Side-chain replacements in a minibinder directed at the NfuA 4Fe-4S-binding domain

A tyrosine near the C terminus of the target stood out from a helical surface rich in aliphatic side chains, offering both an aromatic face and a hydroxyl group to a partner. The target was the 4Fe-4S-binding domain of the Fe-S cluster biogenesis protein NfuA from Bacillota, and the starting design was an 88-residue minibinder. All structures and outcomes described here were computed, and no binding was measured.

Target sequence: MIQEIENVLDKHIRPTLQKDGGNIEILYYNDEEKVLQMRLMGQCCTCPQASHTSENIIKTTLKAEFEEIKEIIVETGLSEEMLQLAKQYLRG

Starting binder sequence: SSSWELEAFEFLLEQLQNFDRGRPFDEQRREIARILRRMQKGMQGSPPELRRALRDTARAVRAGDAEAFLRRAKRFLRVFLRRRGYLN

In silico complex, binder last:
């Protein structure tokens, strides 16, 4: 299942994202719950409007290709500020 | 739809900041427990390791154990970051 989703991402989604300096990765697929969790990366995460548009296109494309998937979750990456704050707490 | 895993990460980080700023655990305990229960329900499809870390954190809150809450919240942050490639 994951490799099939990766193939669709490479063919139909990543080329457009990469033009804008973005990418997407699969975090996991829960086959029992039919939940796909993904993360948007790169410059497409810097504008909420672009992130929302990218999220909608990704969900629509994947739902059309994989009708069995019940939920597709697309999260953005952490800001550098939030990441450094979290790391600070983990060191202490 | 929102990522419950990301929301839990952000929420627990905020609680660590609140403790660092001297905000009393006991005054917020019931609200924190309520929020964590909602996040647990939203994470039914999440990997077992993340679900266990959140459950253990929620148990510390319900027990009123501030030190366990802080340790377990940090464990959740570590698991989250590792699974997303921010840590080794």
């Amino acid at each position: 299942m994951i490799q099939e989703i990766e193939n669709v991402l490479d063919k139909h989604i990543r080329p457009t994202l990469q033009k804008d300096g973005g990418n997407i990765e699969i975090l996991y697929y829960n086959d029992e719950e039919k939940v796909l969790q993904m993360r948007l990366m790169g410059q497409c995460c810097t504008c909420p409007q672009a992130s929302h548009t990218s999220e909608n296109i990704i969900k629509t494309t994947l739902k059309a290709e994989f009708e069995e998937i019940k939920e597709i979750i697309v999260e953005t990456g952490l800001s550098e500020e939030m990441l450094q704050l979290a790391k600070q707490y983990l060191r202490g | 739809s929102s990522s419950w895993e990301l929301e839990a990460f952000e929420f627990l980080l905020e609680q660590l900041q609140n403790f660092d700023r001297g905000r009393p655990f006991d005054e917020q305990r019931r609200e924190i427990a309520r929020i964590l229960r909602r996040m647990q329900k939203g994470m039914q499809g999440s990997p077992p390791e993340l679900r266990r870390a959140l459950r253990d954190t929620a148990r510390a809150v319900r027990a009123g154990d501030a030190e366990a809450f802080l340790r377990r919240a940090k464990r959740f942050l570590r698991v989250f970051l590792r699974r997303r490639g921010y840590l080794n």

In the starting model, binder helices 1 and 4 and the C-terminal loop lay against target L78, M82, L83, L85, A86, L90 and that tyrosine, Y89. A more polar patch on the target's strands, including Y28, Q37, R39 and E75, met binder S3, E5 and R84. Every replacement was made in the binder, and each mutant was compared with the parent sequence, meaning the best design at that point.

(1) Y86E ranked lower than the parent sequence. In the binder's C-terminal loop, Y86 had hydrogen-bonded to target R39 and the L78 backbone while resting against L78 and L83. Glutamate formed a salt bridge with R39, stayed against L83 and bonded through its backbone to target K87, but lost L78. The new charge pair apparently could not make up for a ring that supplied both nonpolar surface and a hydrogen-bond donor.

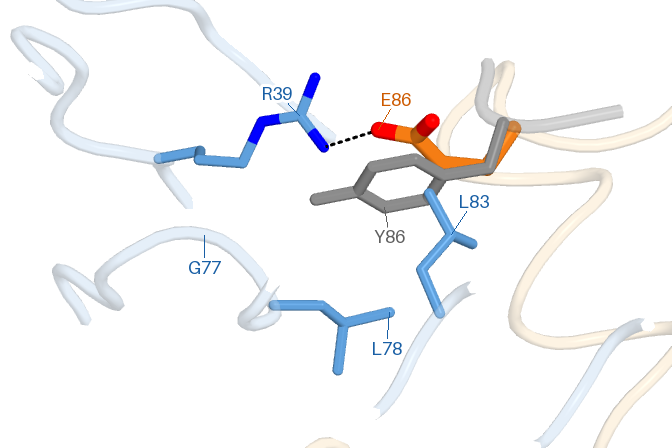
Y86E, with the old side chain in gray, the new one in orange, and target R39, G77, L78 and L83 in blue. Each close-up shows one of several predicted models, with close polar atoms joined by dashes; the text counts only contacts that most of the models share.

(2) R84I was predicted to bind far worse. From helix 4, R84 had touched target L27 and R39, bonded to R39 through its backbone and formed a salt bridge with E75. The mutant could not be placed reliably on the target, plausibly because a short, uncharged side chain lacked the reach and charge to pair with E75.

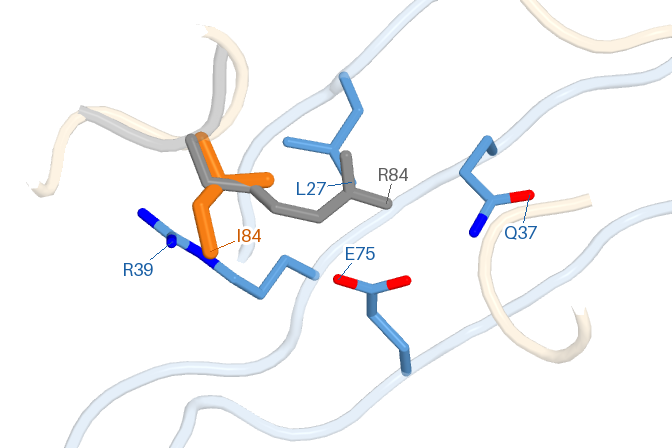
R84I laid onto the parent pose, with target L27, Q37, R39 and E75.

(3) With E5Q, predicted binding was greatly reduced. E5, early in helix 1, had lain against target Y28 and hydrogen-bonded to it. Glutamine found no stable partner, and nearby binder S3 lost its hold on target Q37 and E75. Since the two side chains are similar in size, the result suggested a need for the carboxylate, the stronger hydrogen-bond acceptor.

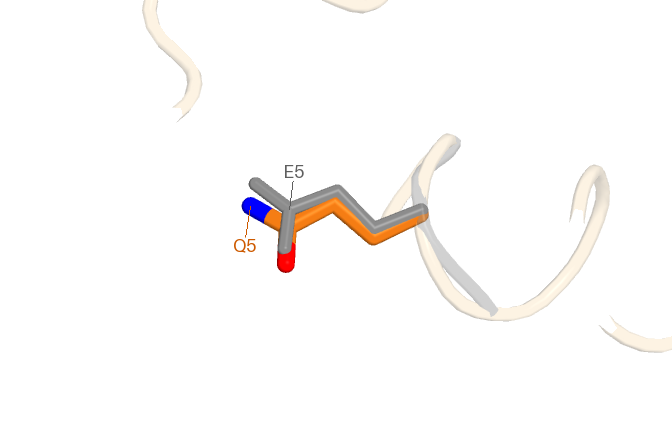
E5Q, with the parent binder laid onto the mutant pose and no target residue near enough to draw.

(4) L16F/G45E underperformed in silico. Phenylalanine preserved the contact between helix 1 and target Y89, whereas glutamate at loop position 45 lost the backbone hydrogen bond that glycine had made to target N30. The binder shifted, its K74 reaching the Y89 backbone and its S3 leaving target Q37 and E75. The effects of the two replacements could not be separated.

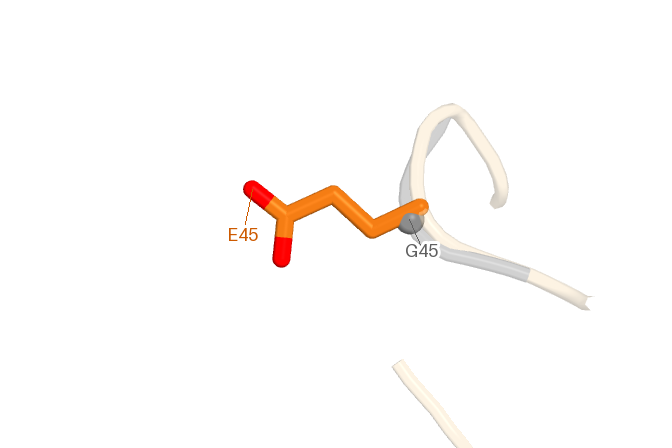
G45E, with the parent binder superposed on the mutant pose and no target residue within drawing range.

(5) F80I ranked far below the parent sequence. The F80 ring in helix 4 had rested on target L78, and with isoleucine no dependable arrangement of the complex emerged. Hydrophobicity alone therefore seemed insufficient here, perhaps because the smaller, branched side chain could not fill the space of a flat ring.

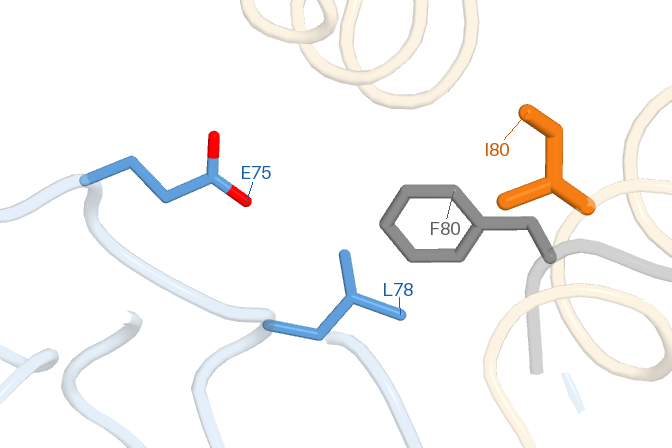
F80I beside target E75 and L78.

(6) R78Y ranked higher and was carried forward. Both side chains at this helix 4 position lay against target L90, but an aromatic ring probably suited that leucine better than a flexible, charged arginine did. In helix 1, the backbones of binder L16 and Q17 also gained hydrogen bonds to target Y89, so part of the benefit may have been indirect.

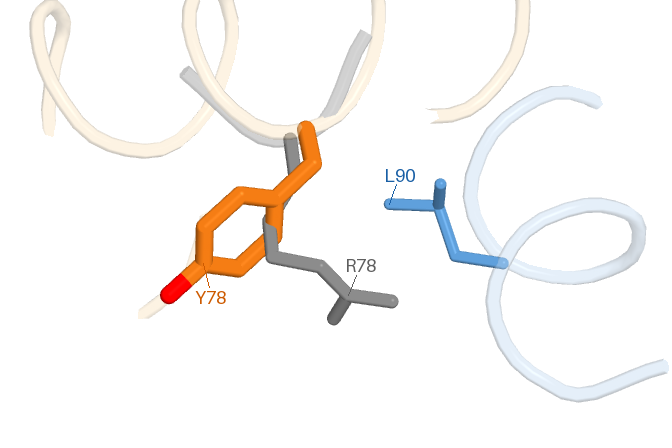
R78Y beside target L90.

(7) E5L/L16G was predicted to bind worse than the new parent sequence. Leucine at position 5 gave up the hydrogen bond to target Y28 and only grazed Q37, while glycine at position 16 retained little contact with target Y89. Binder F9 and E10 also came away from target M82, although K74 and L77 gained contact with target L90. Either replacement could have been responsible, as each removed an interacting side chain.

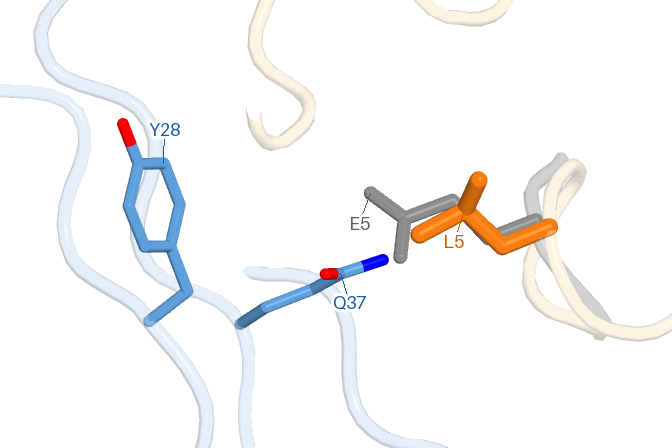
E5L with target Y28 and Q37.

(8) F9V/L13W underperformed by a wide margin in silico. In helix 1, F9 had spanned target L78, M82 and A86, whereas valine scarcely reached L78 and M82. Tryptophan kept the contacts of L13 with target L85, A86 and Y89 and added M82, but the backbone bonds from binder L16 and Q17 to Y89 disappeared. Moving the aromatic bulk one turn along the helix may have left a gap at one site and crowded the other.

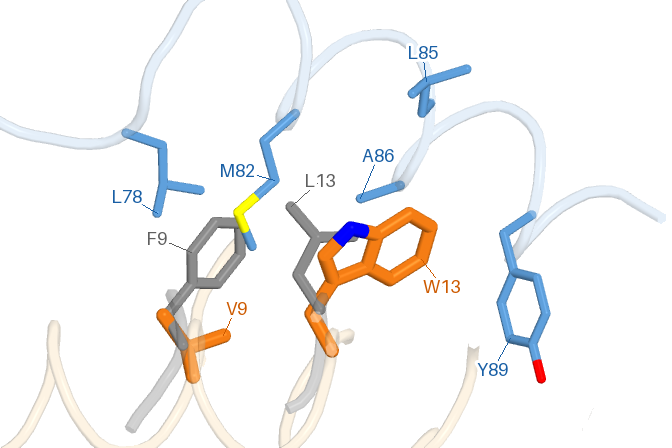
F9V/L13W with target L78, M82, L85, A86 and Y89.

(9) For E5V/R84S, predicted binding fell sharply. The replacements removed the carboxylate that had bonded to target Y28 and the positive charge that had paired with target E75, and the model gave no trustworthy placement. This agreed with the single replacements at both positions, although the share of each remained unknown.

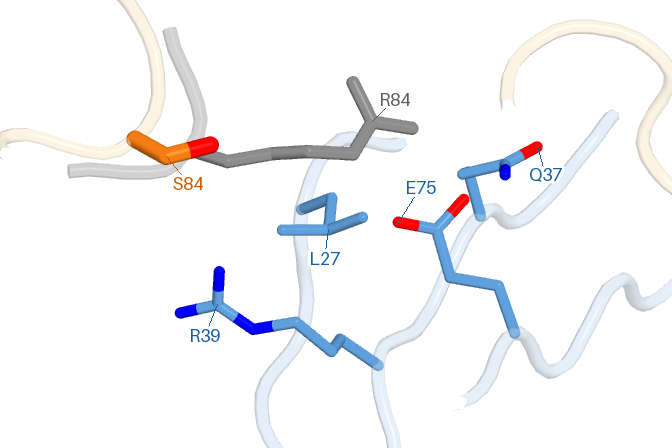
R84S laid onto the parent pose, with target L27, Q37, R39 and E75.

(10) F80L ranked much lower. Leucine did not sustain the contact of phenylalanine with target L78. Binder L6 now touched target T76 and L78, while S3 lost target Q37 and E75. Leucine is well suited to helices, so this result and F80I together pointed to a need for the ring's size or shape, beyond any cost of isoleucine's branching.

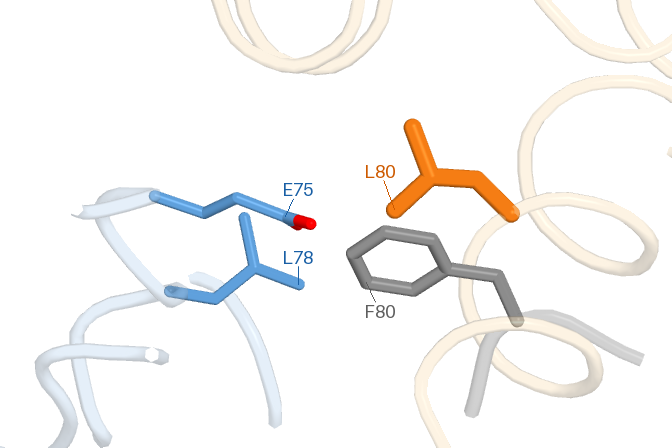
F80L beside target E75 and L78.

(11) E10A/L81I was predicted to bind much worse. Alanine in helix 1 kept only a trace of the contact that E10 had made with target M82, and isoleucine in helix 4 still met target L83. Binder S3 again detached from target Q37 and E75. The modest local changes did not readily explain so large an effect, and neither replacement was tested alone.

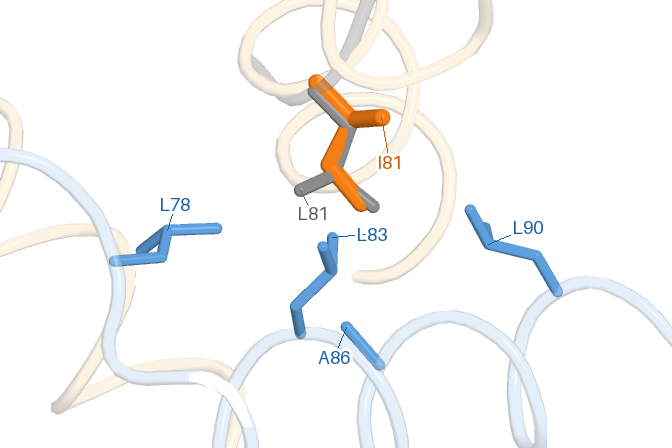
L81I with target L78, L83, A86 and L90, the parent binder laid onto the mutant pose.

(12) L16Y/K74L reduced predicted binding. Both new side chains lay against target Y89, and L74 in helix 4 also reached L90. However, the hydrogen bonds to Y89 from binder D20 and the backbone at positions 16 and 17 were lost, as was the contact of Q17 with target L85. The added nonpolar contact apparently did not offset these losses.

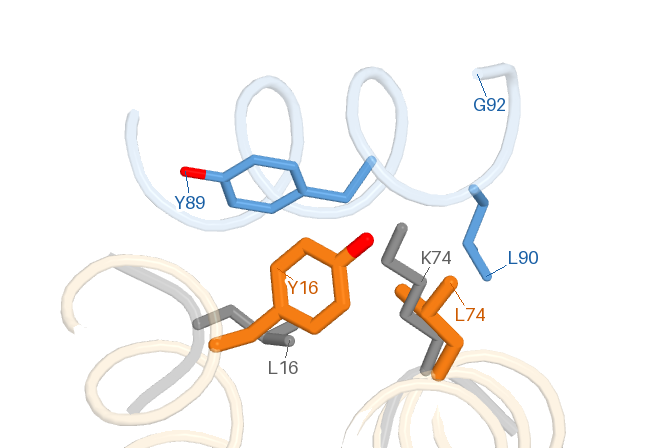
L16Y/K74L with target Y89, L90 and G92.

(13) Y86L/L87K ranked far lower. Leucine at position 86 lost both the packing and the hydrogen bond to target L78, and touched G22, N23 and M41 as well as L83 in a shifted pose. Binder S3 left the target's strands, while position 87 remained only marginally in touch with target K87. As with Y86E, the loss of the tyrosine's hold on L78 was a plausible cause, though a contribution from L87K could not be excluded.

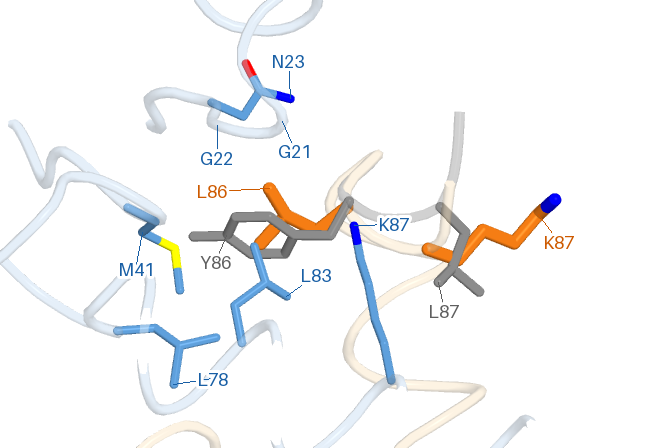
Y86L/L87K with target G21, G22, N23, M41, L78, L83 and K87, the parent binder laid onto the mutant pose.

(14) S2T/L16R outperformed the parent sequence in silico, and both replacements were retained alongside R78Y. Position 2, in the N-terminal loop, only brushed target I73 before and after. Arginine still lay against target Y89, where its long chain and cationic tip may have suited the aromatic ring. Binder K74 gained packing and a hydrogen bond to the backbone at target L90, while Q17 lost its backbone bond to Y89 and D20 its packing there. These mixed changes did not establish which replacement supplied the gain.

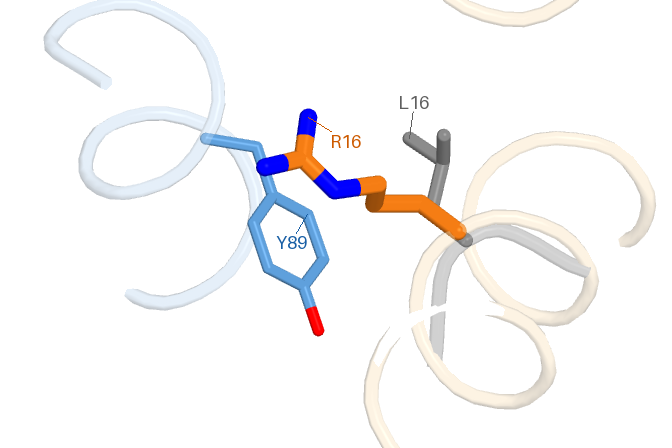
L16R beside target Y89.

(15) With S3E/R16I, predicted binding was much poorer than for the updated parent sequence. S3, in the N-terminal loop, had hydrogen-bonded to target Q37 and E75, whereas glutamate made no lasting contact. The pose moved, separating binder E5 from target Y28 and binder L6 from E75, although I16 still met target Y89. Repulsion between the new carboxylate and E75 was a likely contributor, but was not isolated from the loss of arginine.

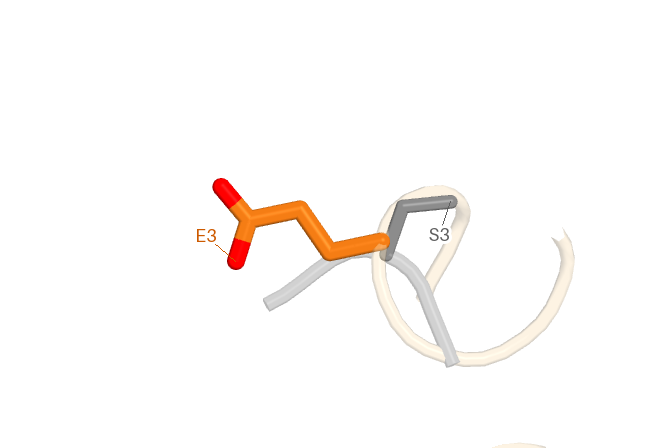
S3E, with the parent binder laid onto the mutant pose and no target residue close enough to show.

(16) R16N/L77E underperformed heavily in silico. Asparagine remained against target Y89, but glutamate in helix 4 lost the faint contact that L77 had made with target L90. Binder K74 also exchanged its interactions with L90 for packing against Y89. A charge near this nonpolar surface, the shorter side chain at position 16, or both may have been unfavorable.

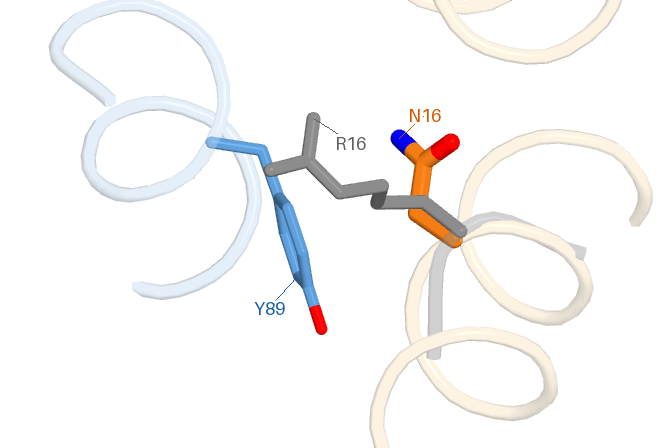
R16N beside target Y89.

(17) S46P/L81Y ranked lower. Proline at loop position 46 only skimmed target Y28 and N30, while tyrosine traded the contact of L81 with target L83 for L78, A86 and L90. Binder G45 and R51 gained polar links to target E33, but in helix 1, F9 lost target M82, Q17 no longer rested on target Y89 and D20 lost its hydrogen bond there. The larger ring may have disturbed the seating of helix 1, although the proline could also have contributed.

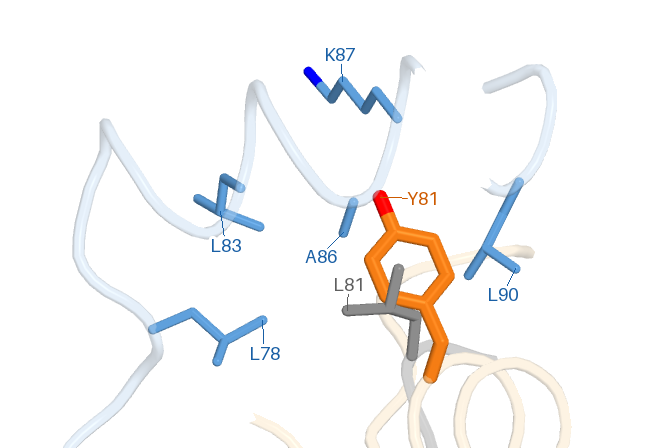
L81Y with target L78, L83, A86, K87 and L90.

The best design overall was mutant 14, which carried S2T/L16R/R78Y. It ranked far higher than the starting design, and its interface was predicted with confidence.

Final binder sequence: STSWELEAFEFLLEQRQNFDRGRPFDEQRREIARILRRMQKGMQGSPPELRRALRDTARAVRAGDAEAFLRRAKRFLYVFLRRRGYLN

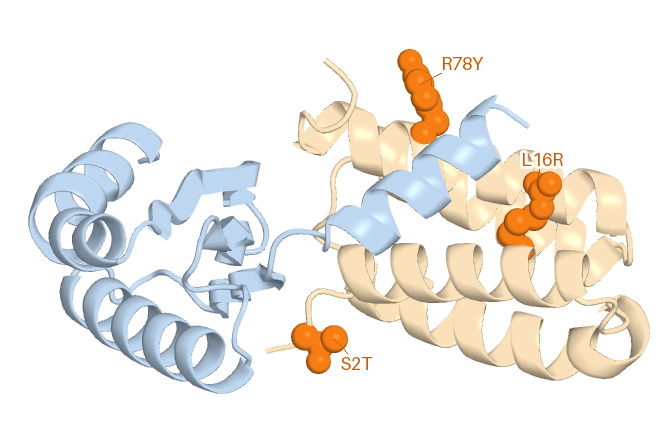
The final complex, with the target in pale blue, the binder in pale orange and the side chains changed by S2T/L16R/R78Y as orange spheres.

Taken together, the predictions favored a binder that covered the target's C-terminal helix while keeping its polar links to the strands. On the strands, they favored a small hydroxyl side chain at binder position 3 for target Q37 and E75, a carboxylate at 5 for Y28, and a long, positive side chain at 84 for E75. Around target L78 and the helix, they favored aromatic residues at binder positions 9, 80 and 86, with leucines at 13 and 81. F80 was not among the final model's steady contacts, yet neither aliphatic substitute had been tolerated. At the end of the helix, the preferred design set tyrosine at binder position 78 against target L90 and arginine at 16 against Y89, supported by hydrogen bonds from binder D20 and K74.

The evidence was clearest at binder positions 5, 78, 80, 84 and 86, which were varied singly. The predictions argued against replacing the interface rings with aliphatic side chains, neutralizing E5 or R84, and introducing glutamate at 86 or, less certainly, at 3, 45 or 77. They also disfavored mutants in which binder S3 lost target Q37 and E75, even when the replacements lay far away in the sequence.